The starting design was a 91-residue minibinder that laid two helices against a PucR C-terminal helix-turn-helix domain-containing protein from Alkalibacterium kapii. All structures and binding outcomes here were computed, and none was measured.

Target sequence: MDSQKILKMGDAVSNIVFYERLGLYRLFIETDNLTSLERFIPENLQKLHKDNKELLNTIYVFINVNQNYSEASKILYIHPKTVRYHINRLKERYDIDLKNPEEILQYSIALRILKYLPLENN

Starting binder: GLEELDELLDRLLEAAADVALDKFDALMDAERRLADVEDADDEDGSPEERRRARRAVDRAFHRFMDAVDDFLETFQARDRNREEIRRERAS

Predicted complex (target, then binder):
Amino acid sequence: MDSQKILKMGDAVSNIVFYERLGLYRLFIETDNLTSLERFIPENLQKLHKDNKELLNTIYVFINVNQNYSEASKILYIHPKTVRYHINRLKERYDIDLKNPEEILQYSIALRILKYLPLENN
Amino acid sequence: GLEELDELLDRLLEAAADVALDKFDALMDAERRLADVEDADDEDGSPEERRRARRAVDRAFHRFMDAVDDFLETFQARDRNREEIRRERAS
């Protein structure tokens, strides 16, 4: 119902919302096992998870405080300059740029999957 | 027993998924309202209206993320319970 109303309002915006909702439907309704959850984690974030847990924790906190450097530094117990260094490194090394709300949402869900359901085989 | 707990966790997981989808809809609505406020008010926009819309998005985002957390916790609990069922059937 809502997807049809959105589609009538604008093709580009309607198509994006429709596909995102369909993706979330598959995450929440069709997911049966741990392996299925891996498909919702972008490859750059999987690489980060293996390489650098400190940077992974920084991006998780940073998104949760709406990209506020001061608030992130308080939660992480590091200097705001260090938070800025970490965010720059995420962009330079992992191509993680937090400007697009759709990507922020995708990263936020993926980071929670990684946090609650560690998918590395040890 | 463990089989009754599995059925309960399945129902809880389904409910958590429904909540998450509802919170996602609310987040998309809040983001649409913010876009409307930012587009329509180049000259006339109240800074307070923009700040309220941004706070509404922030609240909706966190409510959605809380629902995602609840879903994943329930998923993890069901996975652990299913592992225990397999262990008991193997002994």

The binder's first helix covered the target's Leu24 and Phe28, with binder Asp25 forming a salt bridge to target Arg21. Its second helix ran along the target from Leu105 to Tyr116 and reached the loop around Asp32. Each step mutated the best design so far, the baseline.

The first step, F61A+R78W, was predicted to bind far worse than the start. The binder's Phe61 had rested against target Ile63 and Ser108, whereas the small alanine held no lasting contact. Trp78, like the arginine before it, only grazed the target's loop. The binder shifted and lost its salt bridge to Arg21, perhaps because the missing ring had steadied it.

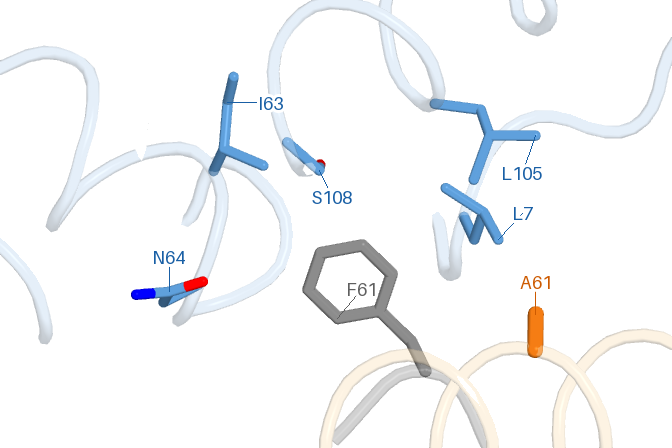
F61A is shown near target Ile63, Leu105 and Ser108, with the old side chain gray, the new one orange and target residues blue. Only one of the repeated predictions is pictured each time, with dashes for its possible hydrogen bonds; the text follows the consensus of the predictions, so the two can differ.

With A17L+V68Q, computed binding went down sharply, and the model could not place the binder reliably. Binder Ala17 had touched target Phe28, and Val68 had brushed Phe28 and Arg112. Leucine may have crowded that ring, or polar glutamine may have suited its greasy surroundings poorly.

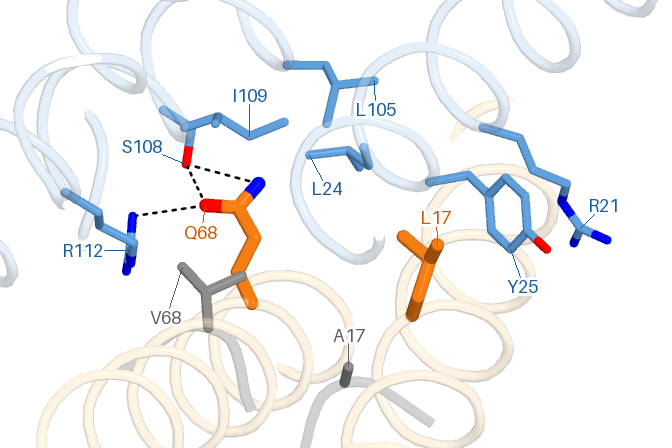
V68Q and A17L are shown with target Leu24, Tyr25, Ile109 and Arg112.

F24Y+D58Y was predicted to bind better and became the baseline. The binder's Tyr24 kept the phenylalanine's contacts with target Arg21, Leu24 and Leu105 and also reached Glu20. Tyr58 lay against target Asn66, which the short aspartate had hardly reached. Tyrosine offers a broad ring with a polar tip, plausibly suiting both partly polar sites, but the two contributions could not be separated.

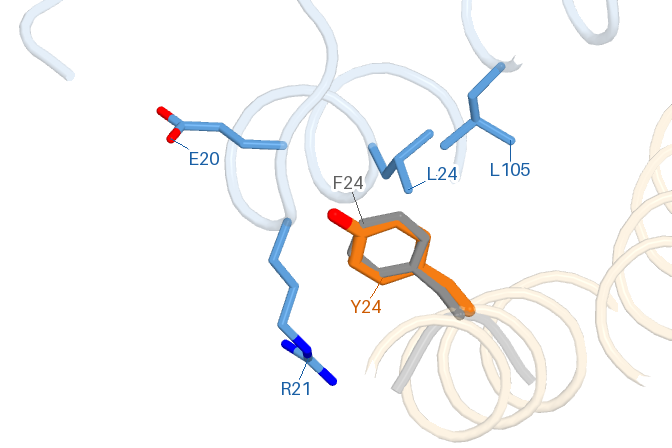
F24Y is shown with target Glu20, Arg21, Leu24 and Leu105.

Predicted affinity decreased steeply with L21A+D69V, and the binder's position became uncertain. Its Leu21 had nestled among target Leu24, Tyr25 and Phe28, while Asp69 had paired with the positive Arg112 and Lys115. The pair thus removed both hydrophobic bulk and a complementary charge, either of which could have mattered.

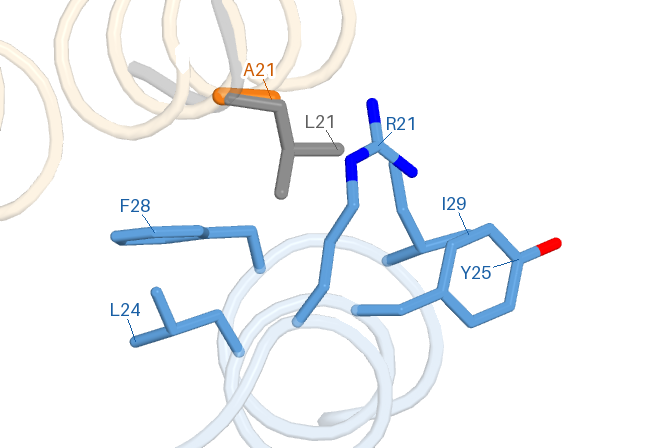
L21A, laid onto the earlier pose, is shown with target Leu24, Tyr25 and Phe28.

D69Y+L72H was also much less likely to bind, by the model, which found no dependable arrangement. Tyrosine could not supply the negative charge of binder Asp69. Histidine put a polar ring where binder Leu72 had fitted against target Arg112, Ile113 and Tyr116, a site that seemed to prefer hydrocarbon.

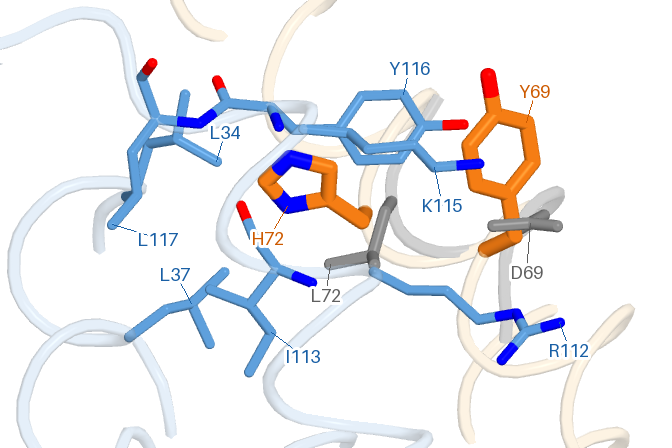
L72H and D69Y, laid onto the earlier pose, are shown with target Arg112, Ile113, Lys115 and Tyr116.

H62Q+L72I scored far below the baseline in predicted binding. The binder's Gln62 kept the histidine's hydrogen bond to the backbone of target Asn64, though it no longer lay snugly against that residue. Ile72 met the same neighbors as leucine, and binder Asp69 lost its bridge to target Lys115. These modest changes did not explain so large a fall.

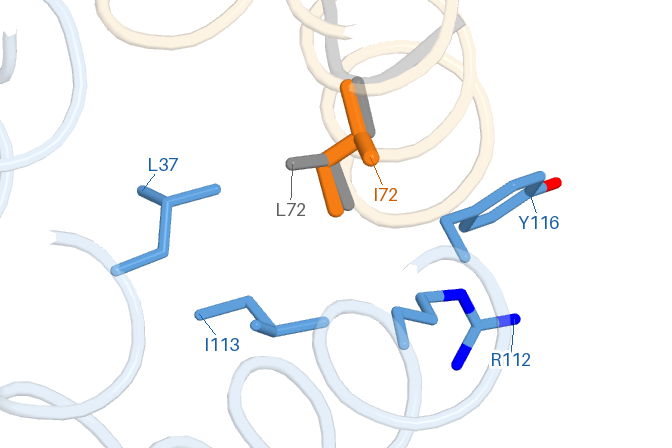
L72I is shown with target Leu37, Arg112, Ile113 and Tyr116.

For Y24T+L72Q, computed binding dropped heavily and no trustworthy complex emerged. Threonine was probably too short to replace binder Tyr24 across target Leu24 and Leu105. Glutamine brought an amide to the site beside target Ile113, so both helices gave up hydrophobic surface at once.

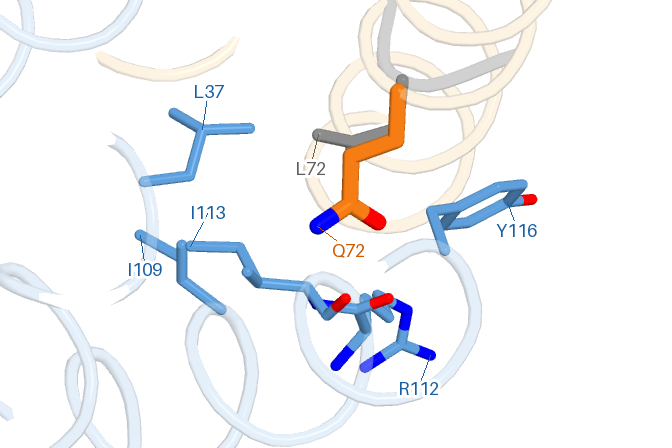
L72Q, laid onto the earlier pose, is shown with target Arg112, Ile113 and Tyr116.

D69L+F75I was predicted to bind far worse, again without a well-defined position. Leucine approximated the shape of binder Asp69 but lacked its charge. Binder Phe75 had spread across the target from Thr31 to Leu34, a span the more compact isoleucine may have been unable to cover.

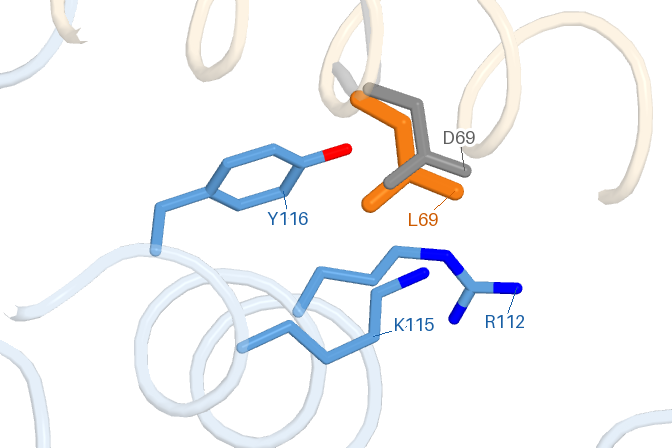
D69L, laid onto the earlier pose, is shown with target Arg112, Lys115 and Tyr116.

The model rated F64K+F71V much less likely to bind and left its placement in doubt. Binder Phe64 had sat among target Leu24, Phe28, Leu105 and Ile109, and Phe71 had also leaned on Phe28. Burying lysine's charge in such a patch is generally costly, and valine offered less surface than a ring.

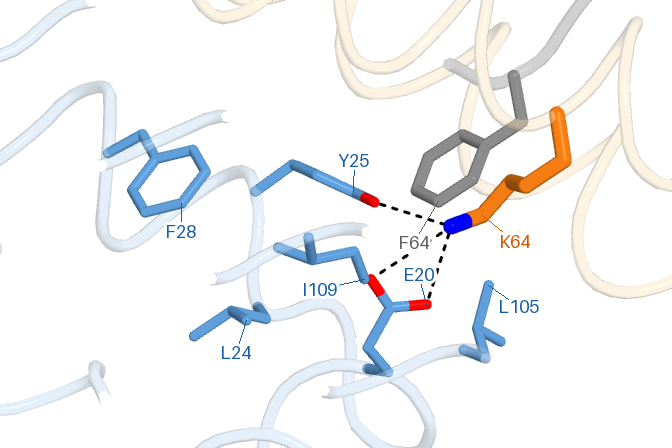
F64K is shown with target Leu24, Phe28, Leu105 and Ile109.

F61Q+D69W brought a large decrease in predicted affinity, with no reliable docking. Glutamine replaced the binder's ring beside target Ile63 and Ser108, and tryptophan replaced the acid facing Arg112 and Lys115. Valine, tyrosine, leucine and tryptophan at position 69 had now all fared badly. That suggested a need for the charge, although each came with another mutation.

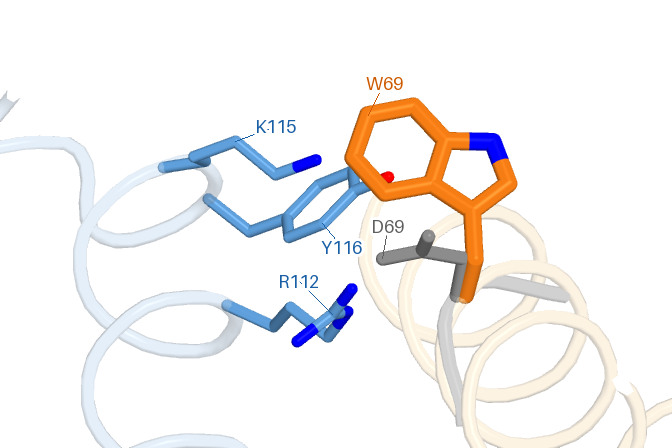
D69W, laid onto the earlier pose, is shown with target Arg112, Lys115 and Tyr116.

Computed binding went far down with M65L+L72I. The binder's Leu65 retained methionine's contacts with target Ser108 and Arg112, and Ile72 even added Leu117. However, binder Phe61 left Ser108, and Asp69 again let go of Lys115. Both variants carrying Ile72 had fallen sharply, hinting that branching next to the backbone suited this helical site poorly, though the contacts could not establish it.

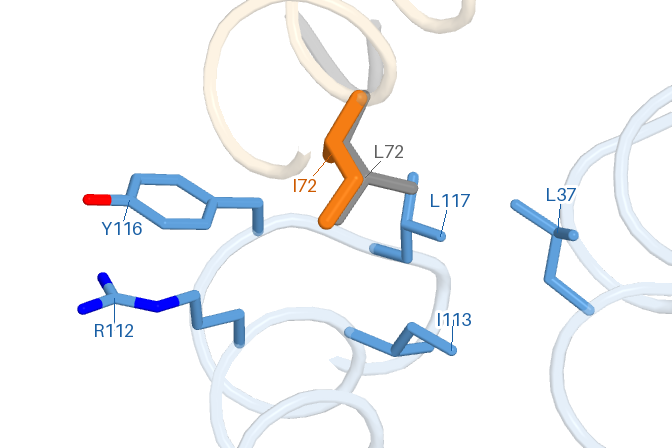
L72I is shown with target Arg112, Ile113, Tyr116 and Leu117.

Y24F+F64I scored below the baseline in modelled binding. The binder's Ile64 made no steady contact with the hydrophobic patch that phenylalanine had filled. The binder moved, and its Phe24 traded target Glu20 and Arg21 for Phe18, Tyr19 and Leu22. Since Phe24 had been compatible with the original pose, the lost ring at 64 seemed the likelier cause of the movement.

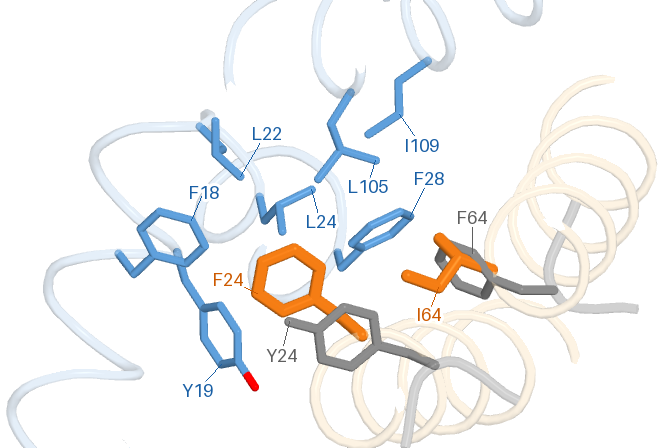
Y24F and F64I are shown with target Phe18, Tyr19, Leu24, Phe28, Leu105 and Ile109.

With A17G+D18Y, predicted affinity increased, and both mutations were carried into the baseline. Binder Asp18 had made no stable contact, whereas Tyr18 settled against target Ile29. Gly17 only skimmed Phe28, which alanine had touched more fully. Elsewhere, binder Phe75 gained target Leu37, and Phe64 lost Leu24. Covering the isoleucine with a ring may have helped, perhaps with glycine making room, but neither mutation was tested alone.

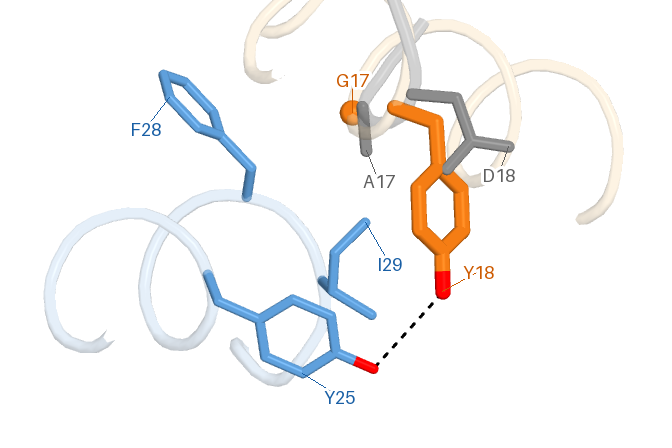
A17G and D18Y are shown with target Tyr25, Phe28 and Ile29.

L27F+D79V left computed binding about the same, so the baseline stayed. The binder's Phe27 made fuller contact with target Leu105 than leucine had, while Val79 gave up the aspartate's hydrogen bond to the backbone of target Leu34. The gain and loss may have cancelled, or both may have been minor.

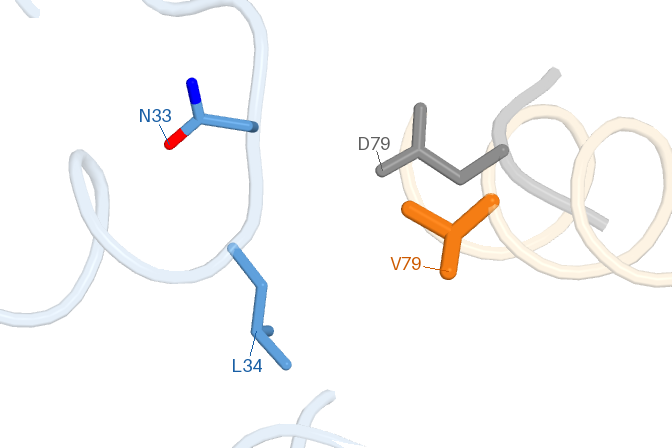
D79V is shown with target Asn33 and Leu34.

F61H+R82Y was predicted to bind worse. Binder Phe61 had pressed against target Ser108, but the smaller, more polar histidine merely brushed Ser108 and Leu105. Tyr82 lost the arginine's faint contact with target Asp32. Together with the alanine and glutamine variants, this pointed toward a large hydrophobic ring at 61, without isolating its effect.

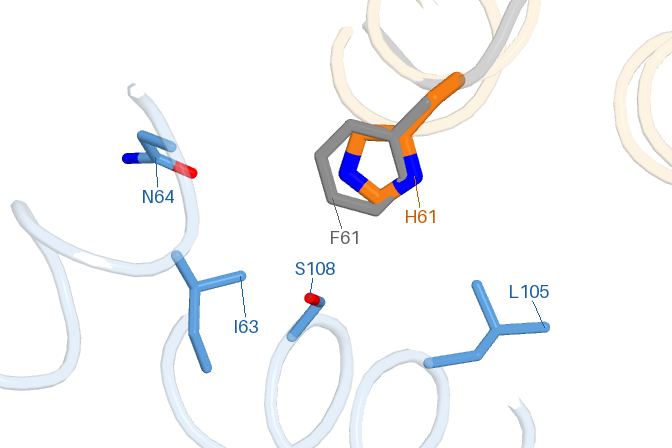
F61H is shown with target Ile63, Asn64, Leu105 and Ser108.

E73Q+Q76L scored about level with the baseline in predicted binding and was not kept. The binder's Gln73 lay against target Tyr116 just as glutamate had, suggesting that this contact needed no charge. Leu76 exchanged glutamine's closer fit against target Leu34 and Tyr116 for glancing contacts from Tyr116 to Pro118. This edge appeared tolerant.

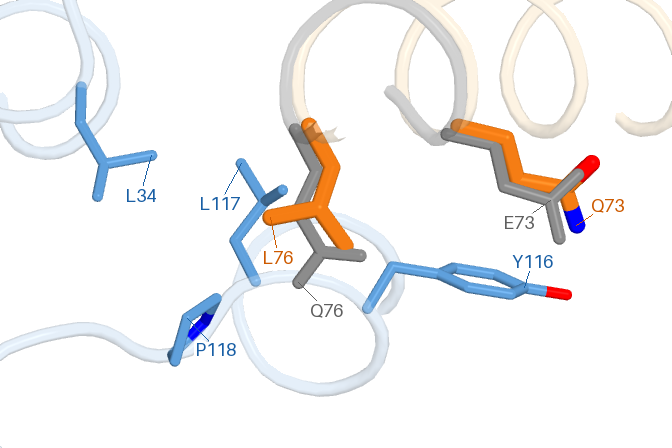
Q76L and E73Q are shown with target Leu34, Tyr116, Leu117 and Pro118.

L21W+M65K was far less likely to bind, by the model. The binder's bulky Trp21 reached target Arg21 but lost Phe28 and Ile29, which leucine had covered. Lys65 lost methionine's contact with target Ser108 and placed a positive charge close to Arg112. Poor fit and repulsion could both have contributed.

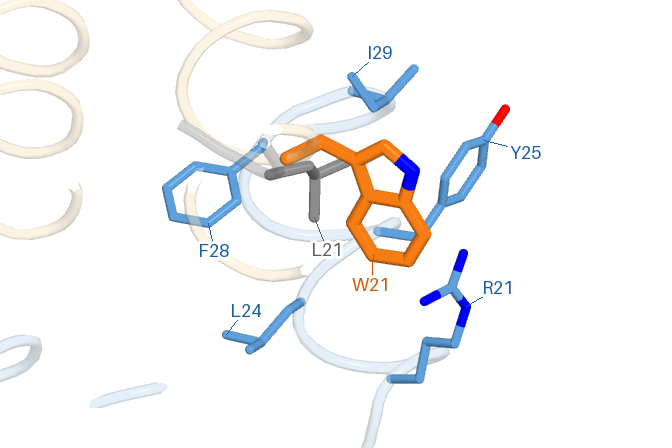
L21W is shown with target Arg21, Leu24, Tyr25, Phe28 and Ile29.

The best design overall combined F24Y+D58Y with A17G+D18Y. It was predicted to bind far better than the start, and its interface was modelled with confidence.

Final binder: GLEELDELLDRLLEAAGYVALDKYDALMDAERRLADVEDADDEDGSPEERRRARRAVYRAFHRFMDAVDDFLETFQARDRNREEIRRERAS

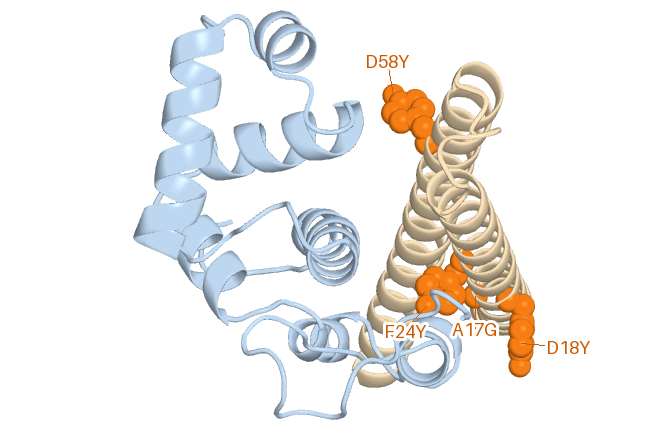
The whole final complex is shown with the target pale blue, the binder pale orange and the side chains that differ from the start as orange spheres.

Because mutations came in pairs, the preferences of single positions remained inferences. The predictions favored a hydrophobic center, with binder Leu21, Phe64 and Phe71 around target Phe28, and a ring at 24 over target Leu24 and Leu105. Along the second helix, they favored Phe61 and an uncharged Met65 by target Ser108, leucine specifically at 72 against Ile113 and Tyr116, and Phe75 across the loop leading to Leu34. The acidic Asp25 and Asp69 complemented target Arg21 and Arg112, while His62 hydrogen-bonded to the backbone of target Asn64.

Both predicted gains included a tyrosine replacing a little-used aspartate at the rim, at 58 toward target Asn66 and at 18 toward Ile29, accompanied by Tyr24 and Gly17 respectively. Binder positions 27, 73, 76 and 79 looked more forgiving. The predictions argued against shrinking the central side chains or making them polar, overfilling position 21, removing the acid at 69, or setting a positive charge beside the target's Arg112.